Mutating a nanobody against a choice-of-anchor D domain

The target is a choice-of-anchor D domain-containing protein from Caldicellulosiruptor morganii, or possibly one domain of it.

Target sequence: MKSFRHNQHKQKNVNFGTVSIGNTYKKTITISNSGSANLKISAATIGGTDTDEFSFEANKVINKILKPKEKISFNVILKPKTRGTKSAYITITSNDINKKSKITLSAKVK

Starting nanobody: QVQLVESGGGLVQAGGSLRLSCAASGSISRGSVMGWYRQAPGKQRELVAAIFSNGVTDYADSVKGRFTLSRDNAKNTVYLQMNSLKPEDTAVYYCNVAGDENYWGQGTQVTVSS

The two are predicted to dock like this:
Amino acid sequence: MKSFRHNQHKQKNVNFGTVSIGNTYKKTITISNSGSANLKISAATIGGTDTDEFSFEANKVINKILKPKEKISFNVILKPKTRGTKSAYITITSNDINKKSKITLSAKVK
Amino acid sequence: QVQLVESGGGLVQAGGSLRLSCAASGSISRGSVMGWYRQAPGKQRELVAAIFSNGVTDYADSVKGRFTLSRDNAKNTVYLQMNSLKPEDTAVYYCNVAGDENYWGQGTQVTVSS
């Protein structure tokens, strides 16, 4: 994945597929800096319709500084509570040219 | 508007314990993340612990195993139990509520003496 300098983050989608209540699911997001300057991540927040079913490893992303070519990874965690189609997003705030980038989260809970 | 009131800070000897509380007044959006940040003199503010509305907690590596965050949804209150405190835990601790809007408390001082 390219850094947050140009549109790379806007295309990130995390789809958990079809999942069941009573289980915990994880998927890994990798953020990379393909630019020439330090990438500073100042905030990461969760929003959208179904925020009460998703979480993420905030300590691995908030306030991180990525030098050129550096990468970090963190997990997004889904704990389904009710059946149906689930939608949320993580907003990453950084010093990239696109100050805020969204990672969409989706699942279908049977 | 939401106001956050921190309490429970103070002076404690190394190895001791403190329990921080943060009570939110007003209406907090469903799905909001509550937690604690801290800032030592001359350092950047860092995340200490967060609890998501799905019940998942997340801790900074430096406090794992020593700090426990819990949430009382009926009171819109989070508690940070801090055990085995070290001088490097000395900082101003700030309560945070993040969701549709982002709210911060005014901070409570924790000082750990050797």

The site spans strands, loops and a short helix. It combines hydrophobic target residues (Ile46, Phe56, Ile77) with acidic ones (Asp52, Glu53, Glu57). Numbering runs sequentially along each chain, without an antibody scheme. All structures and binding outcomes here are predictions, with no experiments behind them. Each mutant is built on and compared with the baseline, the best design so far.

Does S53D weaken predicted binding? Yes, greatly. The binder's Ser53, in CDR2, hydrogen-bonds to the backbone of target Thr51 and lies against Asp52. With aspartate there, no reliable complex emerges, plausibly because the two acids repel.

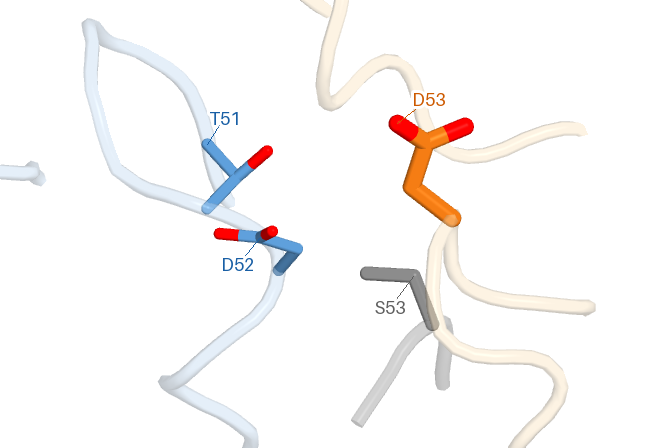
S53D beside target Thr51 and Asp52, with the old side chain gray, the new one orange and target residues blue. Dashes in these pictures mark polar contacts in a single prediction; a bond that most other predictions lack is treated as absent in the text.

Is V33L+S53Y+D58E predicted to be beneficial, detrimental or neutral? Strongly detrimental. Binder Val33, in CDR1, only grazes target Ile46, while Asp58, in CDR2, hydrogen-bonds to the backbone of target Ala58 and Asn59. All three replacements are larger and may crowd the interface, but the mutant's placement is too uncertain to tell.

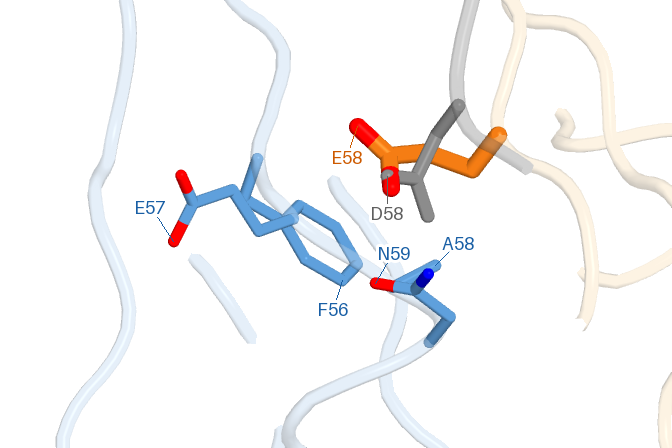
D58E with target Phe56, Glu57, Ala58 and Asn59.

Does F52M+D58Q bind less or more avidly than the baseline? Less avidly, by prediction. In CDR2, Phe52 rests on target Ile46, Ser55 and Phe56, and methionine loses Ile46. Gln58 adds a hydrogen bond to the backbone of target Phe56, but the nanobody shifts. Its Val33 and Tyr37 gain contacts while Arg45, Leu47 and Ser53 lose some, so neither mutation can be blamed alone.

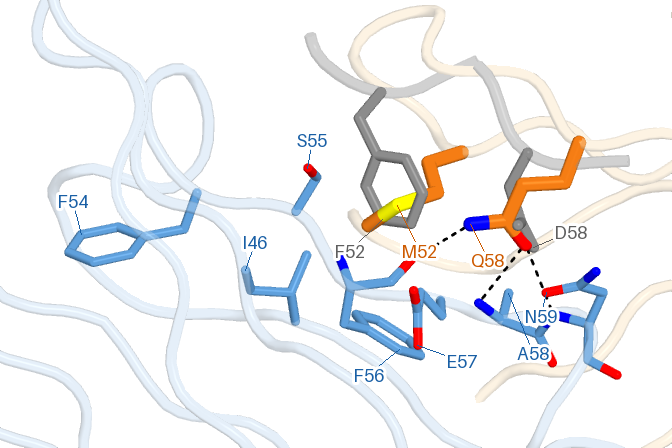
F52M and D58Q near target Ile46, Ser55, Phe56 and Asn59.

Does G31T+N54M+V56N weaken or strengthen the modelled grip? It weakens it sharply, leaving no dependable pose. In the baseline, CDR1's Gly31 brushes target Ile46 and Thr51. In CDR2, Asn54 hydrogen-bonds to target Ser55, and Val56 sits against Ser55 and Ile77. Trading the polar and hydrophobic roles of these two probably suits neither spot.

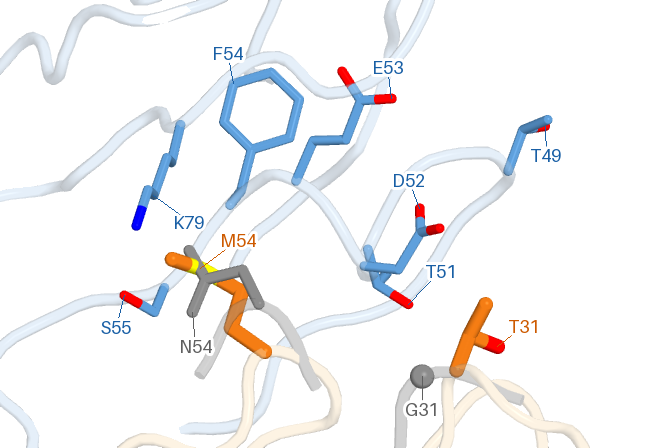
N54M and G31T near target Thr51, Glu53 and Ser55.

Is F52I+S53N predicted to be a stronger or weaker binder? Much weaker, with no clear docking position. Isoleucine may lack the ring's reach across target Ile46 and Phe56, and asparagine may not reproduce serine's bond to target Thr51.

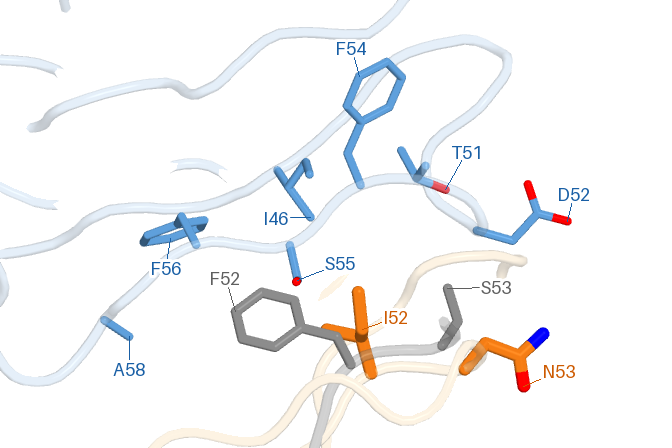
F52I and S53N laid onto the earlier pose, near target Ile46, Thr51, Asp52 and Phe56.

Would F52A+S53L+V56L disrupt binding? Yes, severely, in a prediction that settles on no pose. Alanine removes the ring covering target Ile46 and Phe56, Leu53 has no hydroxyl for target Thr51, and Leu56 adds bulk beside target Ile77. Any of these could contribute.

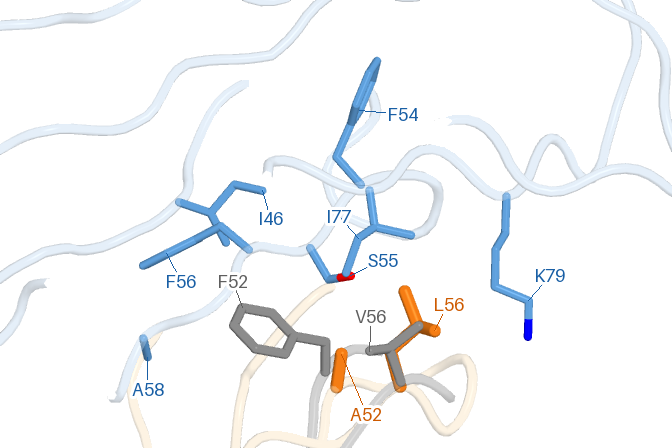
V56L and F52A laid onto the earlier pose, near target Ile46, Phe56 and Ile77.

Does D58E alone weaken predicted binding? Yes, drastically, and the binding mode becomes uncertain. Binder Asp58 lies against target Glu57 while bonding to the backbone just beyond it. An extra carbon may spoil that geometry or bring the negative charges closer.

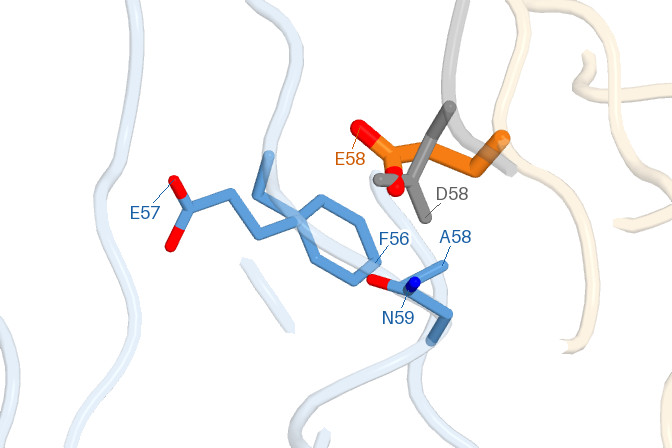
D58E beside target Glu57, Ala58 and Asn59.

Which label fits D58V: beneficial, detrimental or neutral? Beneficial, as computed. Valine gives up aspartate's hydrogen bonds and touches only target Asn59, while binder Arg30 gains packing against target Asp52. Removing a buried or poorly placed acid near target Glu57 may be worth more than those bonds. D58V joins the baseline.

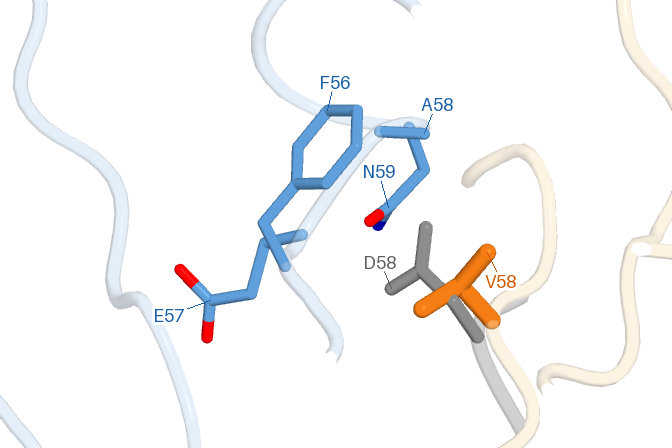
D58V beside target Glu57, Ala58 and Asn59.

Is Y59A expected to bind less or more avidly? Less avidly. This CDR2 position hydrogen-bonds to target Asn59 through its backbone, and alanine keeps that bond. The contacts do not explain the loss.

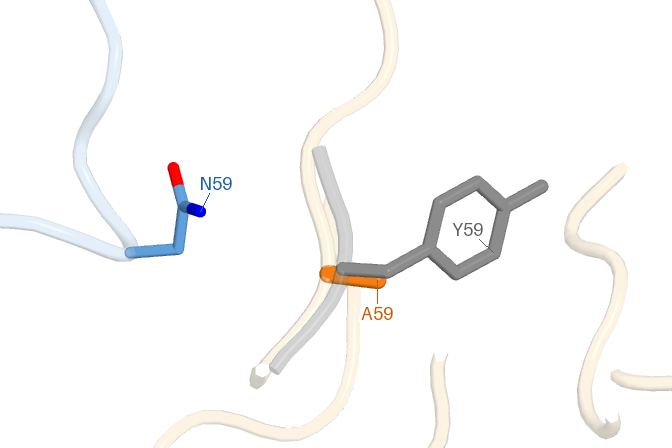
Y59A beside target Asn59.

Does F52L weaken or strengthen the grip? The predicted grip is far weaker, and no trustworthy complex forms. This isolates position 52 and suggests that being hydrophobic is not enough: target Ile46, Ser55 and Phe56 seem to need a broad, flat ring.

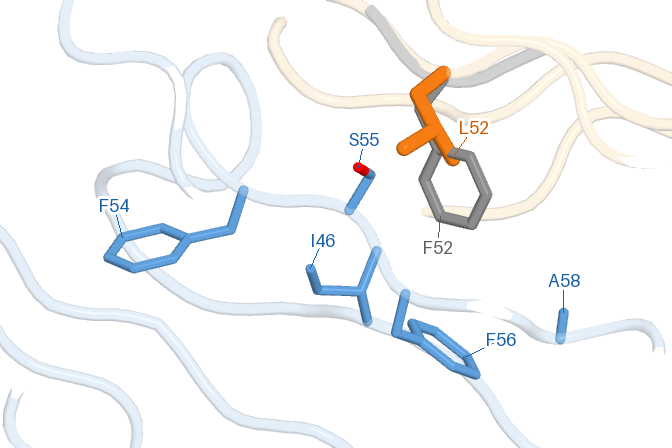
F52L laid onto the earlier pose, near target Ile46, Ser55 and Phe56.

Is N54F a stronger or weaker binder than the baseline? Far weaker in the model, which cannot place it reliably. Binder Asn54 now hydrogen-bonds to target Ser55 and the Glu53 backbone, and touches Lys79. A phenyl ring cannot make those bonds and likely fits poorly among these polar neighbors.

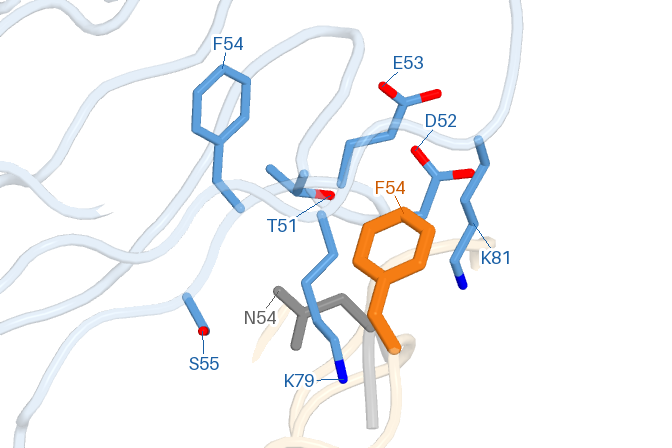
N54F laid onto the earlier pose, near target Glu53, Ser55 and Lys79.

Would R30Q+F52V disrupt predicted binding? Yes, badly, leaving the pose unresolved. CDR1's Arg30 forms a salt bridge with target Asp52 and bonds to the Thr49 backbone. Glutamine removes the charge, but valine also removes the ring at 52, which could suffice to explain the result.

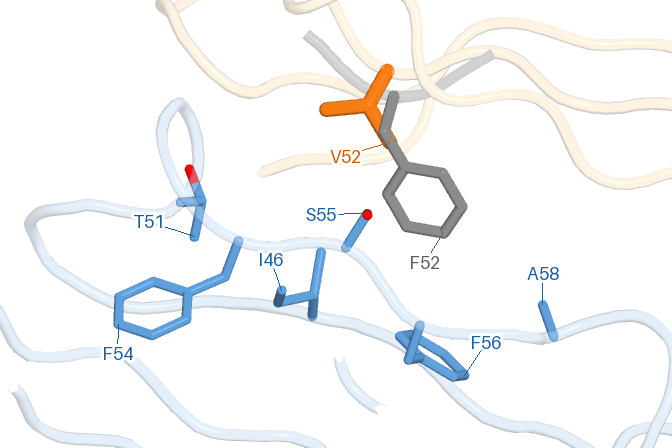
F52V laid onto the earlier pose, near target Ile46, Ser55 and Phe56.

Does V33K+G99P weaken binding? Yes, the predicted loss is large, with no convincing pose. Binder Val33 and CDR3's Gly99 both make only light contact with target Ile46. Lysine would bring charge to a hydrophobic spot, and proline may distort the loop.

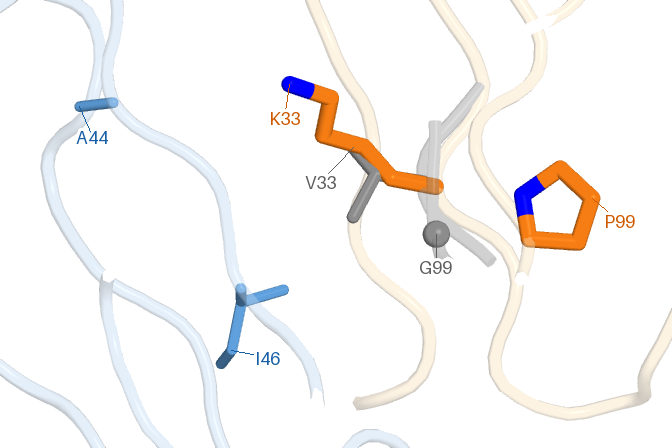
V33K and G99P laid onto the earlier pose, near target Ala44 and Ile46.

Is N54I+V56Y+V58W beneficial, detrimental or neutral? It is computed to be highly detrimental, and its placement is doubtful. Isoleucine cannot supply asparagine's bonds to target Glu53 and Ser55. The two large rings may also overfill the spaces that valines occupy against target Ile77 and Asn59.

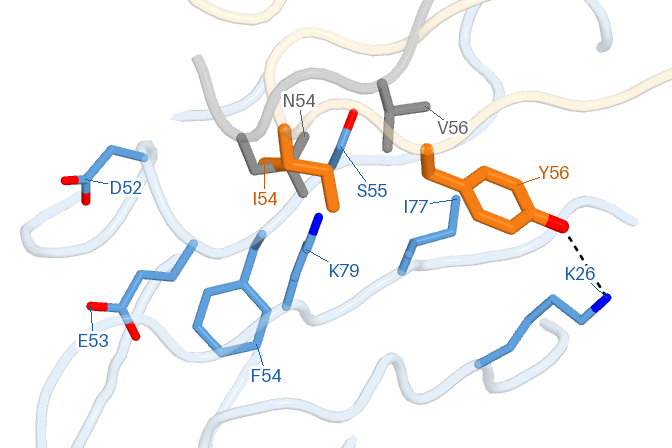
N54I and V56Y near target Glu53, Ser55, Ile77 and Lys79.

Does G31A+V56N bind less or more avidly? Much less avidly in the prediction, without a well-defined complex. Binder Gly31 now makes a backbone hydrogen bond to target Thr51, which a side chain might disturb. Asn56 would put a polar amide against target Ile77. The two effects are not separated.

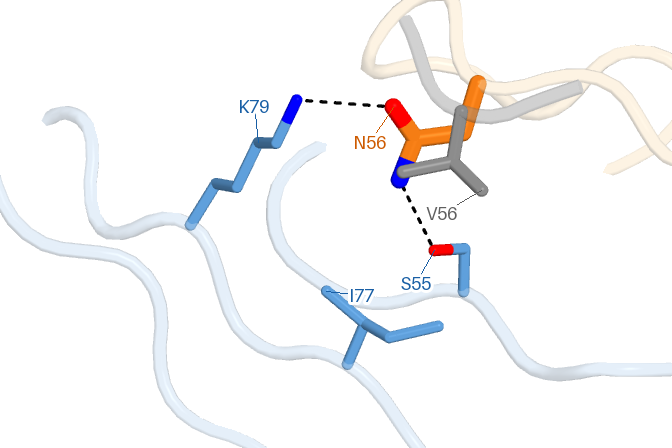
V56N with target Ser55, Ile77 and Lys79.

Does G31V+S53T weaken or strengthen the grip? Neither, the predicted grip is essentially unchanged. Val31 loses glycine's bond to target Thr51. Thr53 stays against target Asp52 but drops the backbone bond to Lys81. Binder Arg30 loses its salt bridge, while Ser32 gains contacts with target Ile46 and Thr51, perhaps compensating. Glycine at 31 thus appears dispensable. The baseline stays.

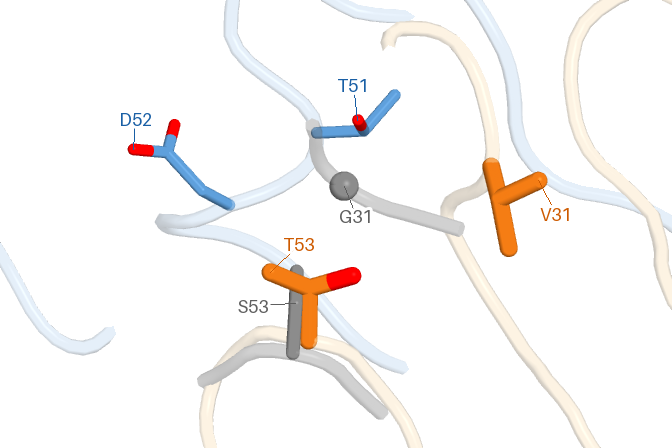
S53T and G31V near target Thr51 and Asp52.

Is S53R+A98L+D100N predicted to bind more strongly or more weakly? More strongly. Arg53 keeps serine's contacts with target Asp52 and Lys81, and adds packing and a hydrogen bond to Thr51. Its charge plausibly suits this acidic loop, although binder Arg30 loses its salt bridge there.

In CDR3, Ala98 has no lasting contact, whereas Leu98 rests on target Thr45 and Ile62 and bonds to Thr45 through its own backbone. Position 100 makes no consistent contact before or after, but binder Glu101 now reaches target Ser42 and Ala43. The credit cannot be divided, and all three mutations enter the baseline.

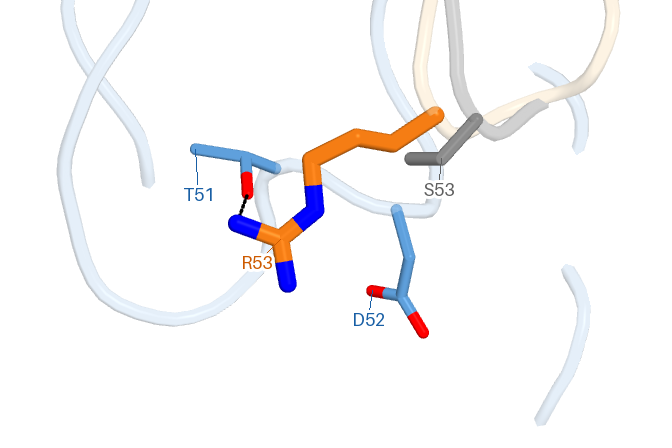
S53R beside target Thr51 and Asp52.

Would S29F+G31R disrupt binding? No, it enhances predicted binding. Neither CDR1 position holds a steady target contact in this baseline or in the mutant. Binder Leu98, however, gains packing against target Phe56 and Ala58. The effect may be indirect, perhaps through loop shape. Both mutations are kept.

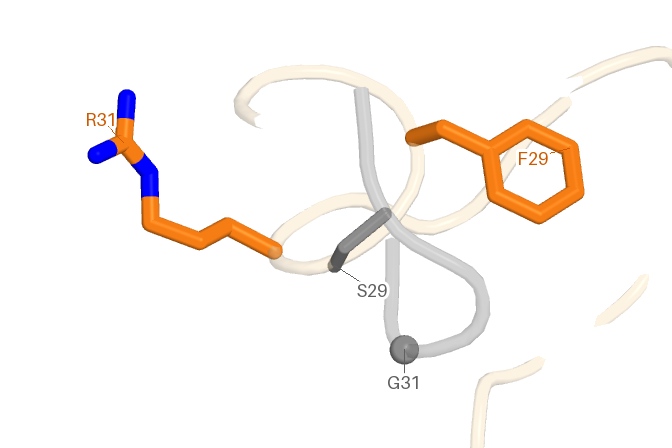
G31R and S29F, with the old binder laid onto the new pose and no target residue close enough to draw.

The best design overall is S29F+G31R+S53R+D58V+A98L+D100N, predicted to bind far better than the starting nanobody, with a confidently modelled interface.

Final sequence: QVQLVESGGGLVQAGGSLRLSCAASGSIFRRSVMGWYRQAPGKQRELVAAIFRNGVTVYADSVKGRFTLSRDNAKNTVYLQMNSLKPEDTAVYYCNVLGNENYWGQGTQVTVSS

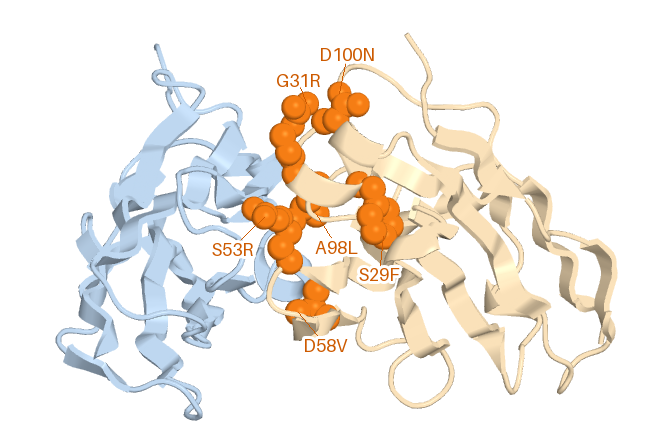
The whole final complex, with the target pale blue, the binder pale orange and side chains that differ from the start as orange spheres.

The predictions favor an interface centered on CDR2. Binder position 52 prefers phenylalanine over target Ile46, Ser55 and Phe56. Position 54 favors asparagine, bonding to target Glu53 and Ser55, while compact valines suit position 56 against target Ile77 and position 58 against target Asn59. Tyr59 is worth keeping, although its contact is through the backbone.

As part of combined changes, the predictions also favor Arg53 at the target's acidic loop, Leu98 across target Thr45, Phe56, Ala58 and Ile62, and Phe29 with Arg31 away from direct contact. Binder Glu101 meets target Ser42, and framework Arg45 and Leu47 meet target Asn63 and Ala58. The modelled results argue against acids at binder positions 53 and 58, smaller aliphatic side chains at 52, hydrophobic replacements at 54 and, less certainly, polar or bulky ones at 56.